Interviewer: What is the target?

Designer: A DUF4911 domain-containing protein from Chryseosolibacter, possibly just one domain of it. The binder is a nanobody.

Interviewer: Here is the target sequence: MENYRIYFEPGEEDDILEKLRRYNDIVIDNINTNSIGITIERDDAEVLYLKVMDRLDREVYSFRPHLRYSVDS

And the starting nanobody: QVQLVESGGGSVQAGGSLRLSCAASGRTSSIGSMAWFRQAPGKERENVAVINLKYGKTYYAESVKGRFTISRDNAKNTVYLQMNSLKPEDTAVYYCAASTFRISNLNLEKLYAYWGQGTQVTVSS

Folding the sequences together gives this model.
């Protein structure tokens, strides 16, 4: 098992938690003002982490106003 | 939908013991963690103990470590809080709470969607 920290901007926390809820092997360790600490209880923890982060990038982070501005350039 | 009902509260002299029970009913298969919180008059509600239901791991506030024990009955949807060596500062309303997340620490109150009505514990000197 390995520990990871997922950073977020204001307004993203609940969307991230909803995505995380789908993964049985993810444990919530803490939530700070701008991040969520998790543990993944699997031998292939990094593989699952990368899948989770790819999903968050597509379904949460891609809707950030400043990133949408940058993508046009 | 999950309903939680606490029982076992009451009055006890300092140094005494009480055991709280929290019975869960409804769609209990979705519960990943259960916890006890308490709120004393004039204070913010605090997380006293958490149990992660996947592996039965437990976590305690420093103020109760060594004195309180959270446990579960696997055959029933019931969680207990055994409170030993009670002190006047343990006087509070104790709440049972449940979350669909698996939780491995204290003070994640926002993750608990289901709450009991509370049971009063009073410890007199």
């Amino acid at each position: 098992m390995e520990n990871y920290r997922i950073y977020f901007e204001p307004g993203e926390e609940d969307d991230i938690l909803e995505k995380l809820r789908r993964y049985n092997d993810i444990v919530i360790d803490n939530i700070n003002t701008n991040s969520i600490g998790i543990t993944i209880e699997r031998d292939d923890a990094e593989v699952l982490y990368l899948k989770v982060m790819d999903r968050l990038d597509r379904e949460v982070y891609s809707f950030r106003p400043h990133l949408r501005y940058s993508v046009d350039s | 939908q999950v309903q939680l009902v606490e029982s076992g509260g009451g009055s006890v002299q300092a140094g005494g013991s009480l055991r709280l029970s929290c019975a869960a009913s409804g769609r209990t298969s979705s519960i990943g963690s259960m916890a006890w919180f308490r709120q004393a008059p004039g204070k913010e509600r605090e997380n006293v103990a958490v149990i992660n239901l996947k592996y039965g791991k437990t976590y305690y506030a420093e103020s109760v470590k060594g004195r309180f024990t959270i446990s579960r009955d696997n055959a029933k949807n019931t969680v207990y809080l055994q409170m030993n060596s009670l002190k006047p500062e343990d006087t509070a309303v104790y709440y049972c709470a449940a979350s669909t997340f698996r939780i491995s620490n204290l003070n994640l109150e926002k993750l608990y969607a289901y709450w009991g009505q509370g049971t009063q514990v009073t410890v007199s000197s």

Where is the site?

Designer: It spans a helical face with target residues E13, L17 and R21, a loop with N24 and D25, a strand from I26 to I31, and nearby E41. Numbering is sequential along each chain, without an antibody scheme. All structures and binding effects here come from computation, and none is measured.

Interviewer: Each trial is compared with the parent, the best design so far. What does G32K in CDR1 do?

Designer: Predicted binding is stronger. Glycine has no steady contact, whereas lysine reaches the target and hydrogen-bonds to N24 and the backbone of R21. The long side chain probably supplies an extra anchor. This becomes the parent.

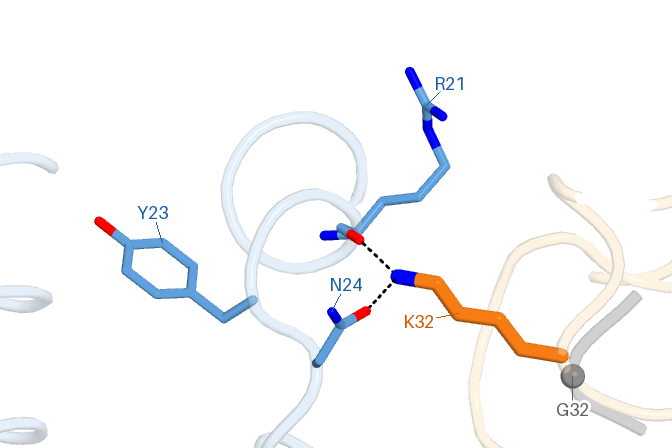
G32K near target R21, Y23 and N24, with the old side chain gray, the new one orange and target residues blue. In every panel, a dashed line is a polar contact in that particular model; the text follows the consensus of the predictions, so the two can differ.

Interviewer: And R102L, in CDR3?

Designer: It is predicted to boost binding, and it is kept. Leucine gives up arginine's hydrogen bond to the target's N24 backbone, but retains the V27 contact and the backbone pairing with I28, and adds I26. Binder K54 now bonds to the N24 backbone instead. A nonpolar side chain seems to suit this stretch of strand.

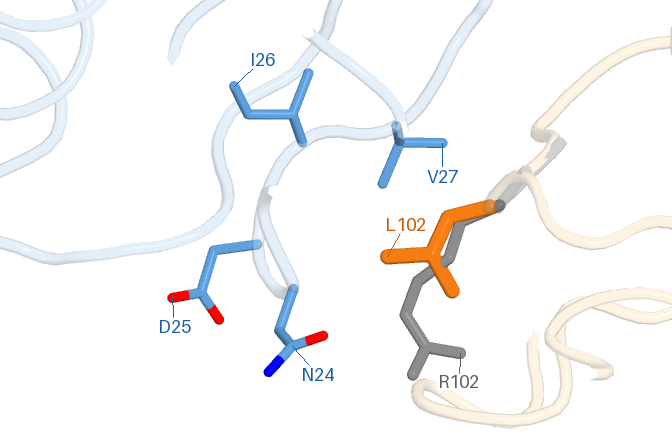
R102L beside target N24, D25, I26 and V27.

Interviewer: What about K54R/T100E?

Designer: The predicted effect is negative, so the parent stays. In CDR2, arginine keeps lysine's bonds to target N24 and D25 and also rests against N24. In CDR3, glutamate adds a salt bridge to target R21, which threonine only touches. These contacts don't explain the decline, and neither substitution can be singled out.

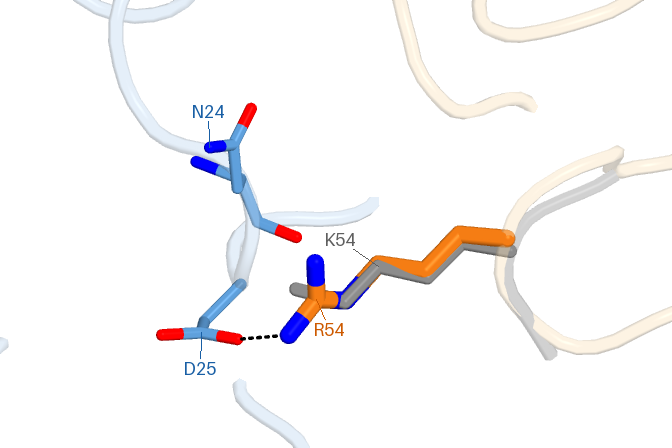
K54R with target N24 and D25.

Interviewer: How does S104M/N105H fare?

Designer: It is far less likely to bind, by the model. In the parent, S104 pairs with the target's I28 backbone, and both CDR3 residues hydrogen-bond to D29. The variant cannot be placed reliably. Larger side chains may crowd the strand, though either could be responsible.

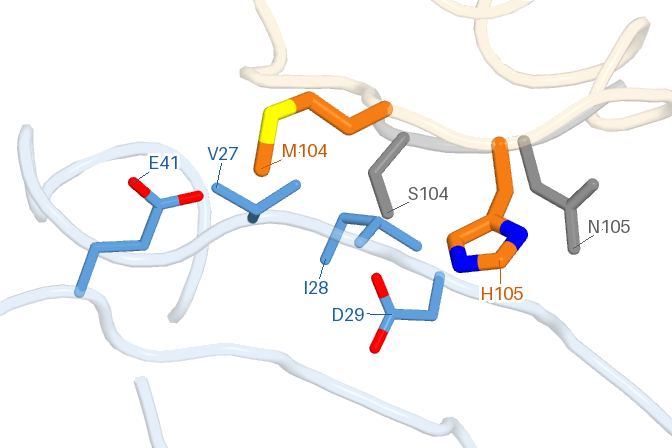
S104M/N105H near target V27, I28, D29 and E41.

Interviewer: Further along CDR3, what does L108M do?

Designer: It is predicted to be tolerated, with no clear gain, so leucine stays. Methionine covers the same target residues, I28, N30 and I31, and also meets D29. One flexible, nonpolar side chain apparently stands in for the other.

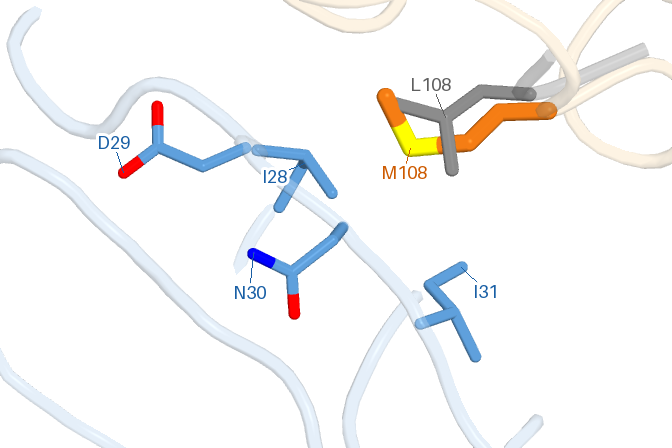
L108M against target I28, D29, N30 and I31.

Interviewer: And L102Y/K110R?

Designer: Predicted binding is much weaker. Tyrosine keeps the target's V27 and the I28 pairing, but trades I26 for N24. K110 forms salt bridges with both E13 and D14 on the target helix, while arginine keeps only D14 and leans against I31. Either loss could matter.

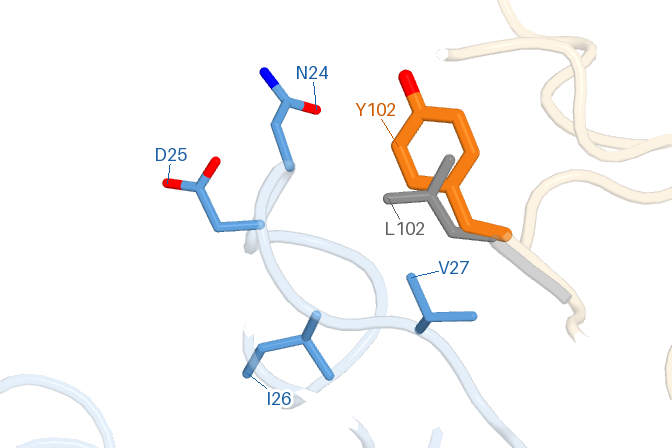
L102Y alongside target N24, D25, I26 and V27.

Interviewer: N105Q lengthens a side chain by one carbon. What happens?

Designer: It is predicted to be very damaging. Glutamine still touches target D29, but asparagine's hydrogen bond to that residue's backbone is gone. The amide is the same, so its reach is probably what counts.

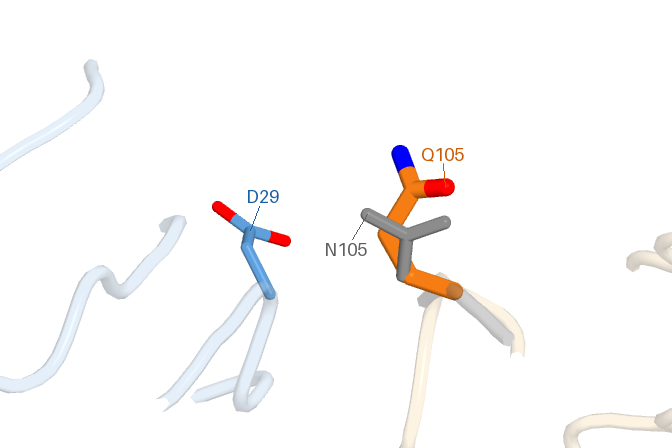
N105Q next to target D29.

Interviewer: What about L108Y?

Designer: The model makes it much less likely to bind. Tyrosine still meets target N30 and I31, even gaining a hydrogen bond to the I31 backbone, but loses leucine's contact with I28. A rigid ring may fit this patch poorly, with the new bond failing to compensate.

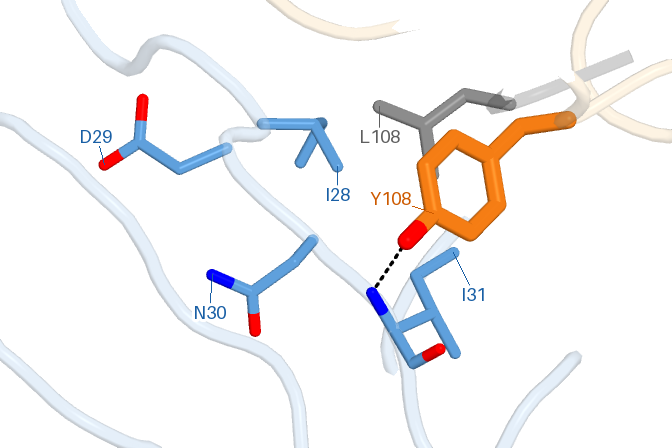
L108Y beside target I28, D29, N30 and I31.

Interviewer: And L102K?

Designer: It is predicted to diminish binding sharply. Lysine gains a salt bridge to target E41 and a bond to the N24 backbone, but loses I26. Binder K54 also loses its bonds to N24 and D25, and binder Y55 its contact with E41. The new charge seems to displace its neighbours' interactions.

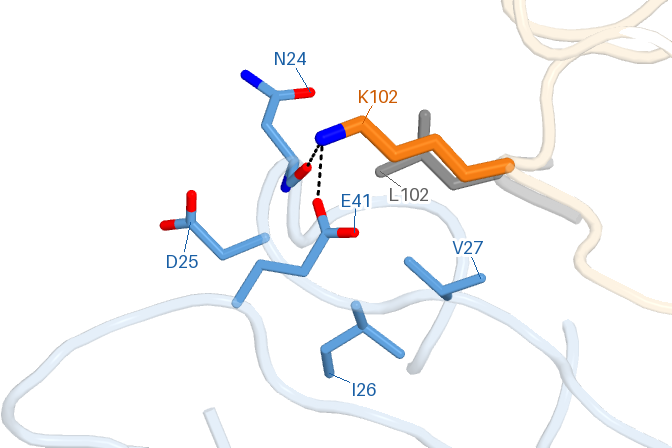
L102K among target N24, D25, I26, V27 and E41.

Interviewer: What comes of L111R, also in CDR3?

Designer: The predicted effect is strongly negative. Leucine nestles against target L17, I28 and I31, where helix and strand meet. With arginine, the model finds no dependable arrangement, plausibly because a charge is costly to bury in that greasy patch.

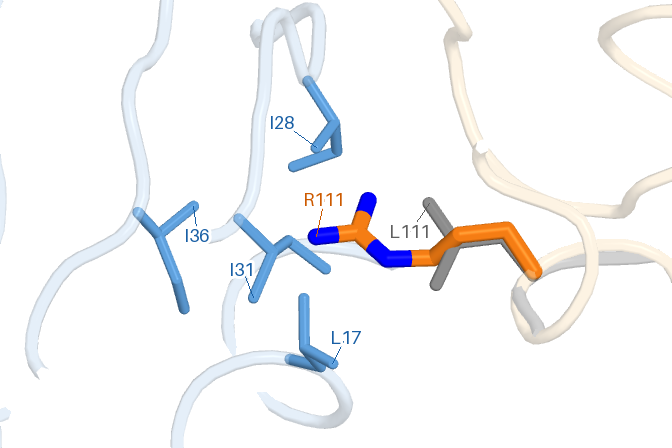
L111R laid onto the parent's pose, with target L17, I28, I31 and I36.

Interviewer: How about L108H?

Designer: Predicted binding is far weaker. Histidine holds none of leucine's contacts with target I28, N30 and I31. Binder N107 picks up a bond to the D29 backbone and binder K110 touches I31, evidently without making up the loss. As with tyrosine, a polar ring appears a poor replacement.

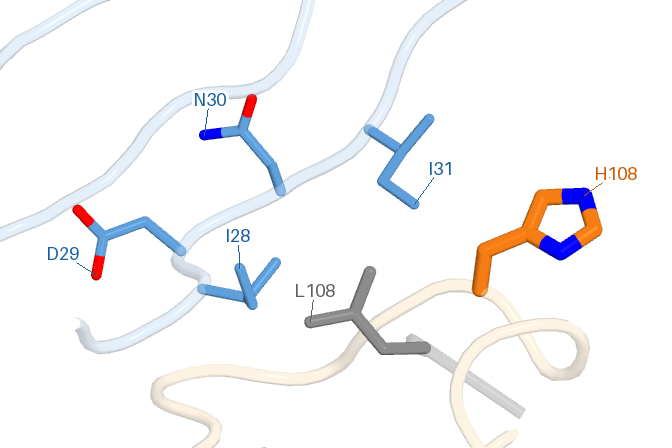
L108H near target I28, D29, N30 and I31.

Interviewer: What does Y55V/L102V do?

Designer: The pair is predicted to be highly damaging. Y55, in CDR2, hydrogen-bonds to target D25 and lies against V27 and E41, while valine has no lasting contact there. V102 loses I26, and binder K54 loses its bonds to N24 and D25. The blame can't be divided between the substitutions.

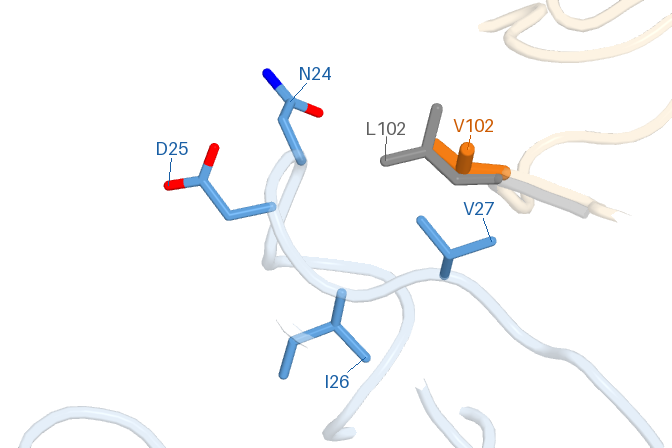
L102V with target N24, D25, I26 and V27.

Interviewer: And S104I?

Designer: It is much less likely to bind, by the model. Serine pairs with the target's I28 backbone and hydrogen-bonds to D29, but the isoleucine variant has no trustworthy placement. This time position 104 changes alone, suggesting that it needs serine's small size, its hydroxyl, or both.

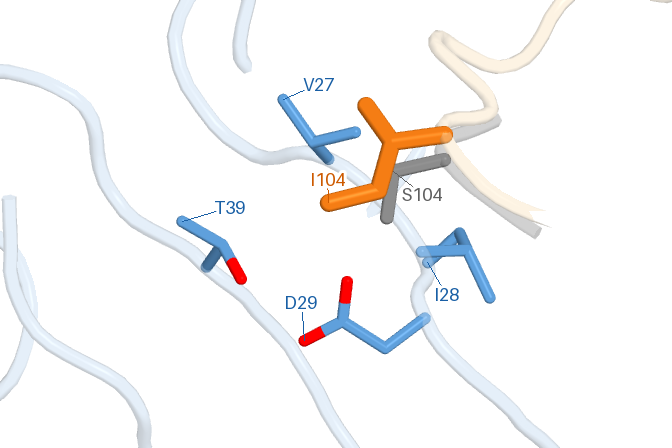
S104I near target V27, I28, D29 and T39.

Interviewer: What about T100P/F101E?

Designer: Predicted binding is drastically weaker. T100 touches target R21, and F101 sits against L17, R21 and I28. The variant yields no reliable complex. Proline could distort CDR3, and glutamate replaces a hydrophobic ring with a charge, but their effects aren't separated.

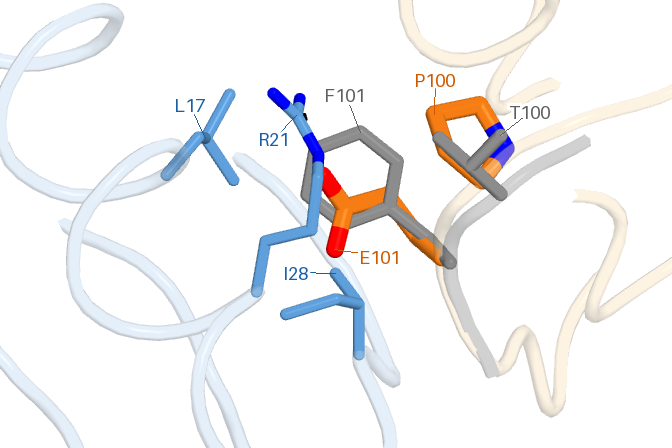
T100P/F101E by target L17, R21 and I28.

Interviewer: L102I swaps one isomer for another. How does it fare?

Designer: It is predicted to diminish binding. Isoleucine keeps target V27 and the I28 pairing but misses I26, as do arginine, tyrosine, lysine and valine. Leucine, which branches farther from the backbone, seems to have the shape to reach it.

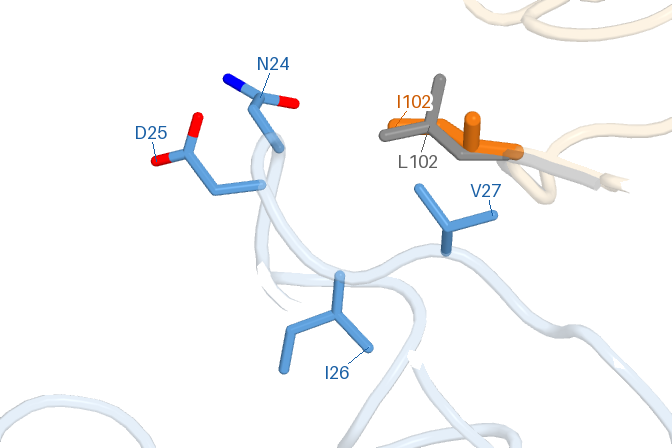
L102I beside target N24, D25, I26 and V27.

Interviewer: And Y55N/T100E?

Designer: This pair is predicted to be advantageous and becomes the parent. Asparagine gives up tyrosine's contacts with target D25 and V27 and only grazes E41. Glutamate adds a salt bridge to R21, and binder L102 now also touches N24. The bridge is a plausible contributor, but it also forms in the unfavorable K54R/T100E trial, and neither substitution is tested alone.

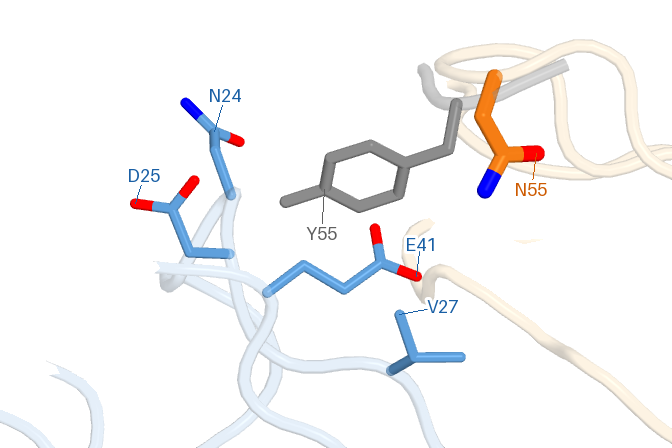
Y55N near target N24, D25, V27 and E41.

Interviewer: What does L111I do?

Designer: The predicted effect is negative, so leucine stays. Isoleucine retains target L17 and I28 but loses I31, and binder L102 no longer touches N24. Shape appears to matter here as well as hydrophobicity.

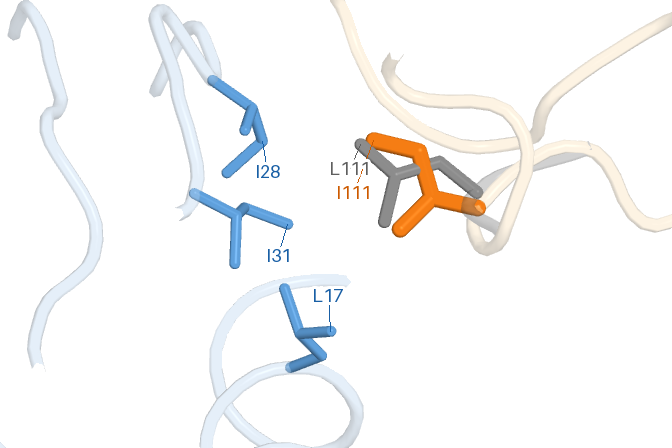
L111I against target L17, I28 and I31.

Interviewer: Which design comes out best overall?

Designer: The one carrying G32K/Y55N/T100E/R102L. Its predicted binding is much stronger than the starting nanobody's, and the model is confident in its interface.

Its sequence is: QVQLVESGGGSVQAGGSLRLSCAASGRTSSIKSMAWFRQAPGKERENVAVINLKNGKTYYAESVKGRFTISRDNAKNTVYLQMNSLKPEDTAVYYCAASEFLISNLNLEKLYAYWGQGTQVTVSS

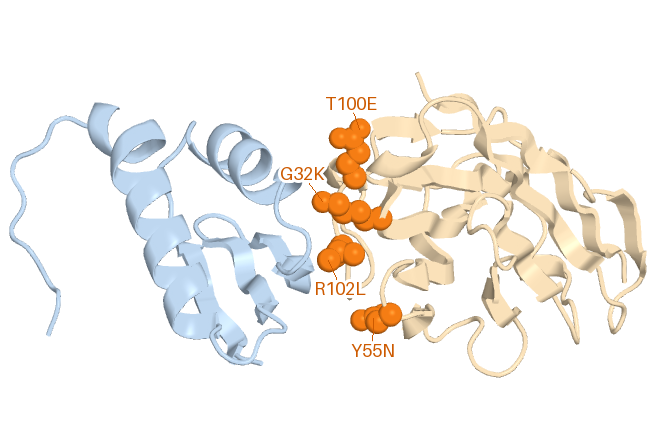
The final complex, with the target pale blue, the binder pale orange and side chains that differ from the start as orange spheres.

Interviewer: So what does this target want from a binder?

Designer: The predictions favor a CDR3 that lies along the target strand, with positions 102 and 104 pairing with the I28 backbone and short, polar S104 and N105 bonding to D29. Binder F101, L108 and L111 cover the hydrophobic patch of L17, I28 and I31, while L102 reaches I26 and V27. Leucine does best at 102 and 111, and methionine also serves at 108.

Around that core, they favor polar anchors: binder K32 to the backbone of R21 and Y23 and to N24, K54 to N24 and D25, K110 to E13 and D14, and E100 to R21, the last supported only together with N55.

They argue against bulk at 104, extra length at 105, polar rings at 108, and positive charge or branching next to the backbone at 102 and 111. An added hydrogen bond or salt bridge seems a poor trade when it costs a well-fitted nonpolar contact.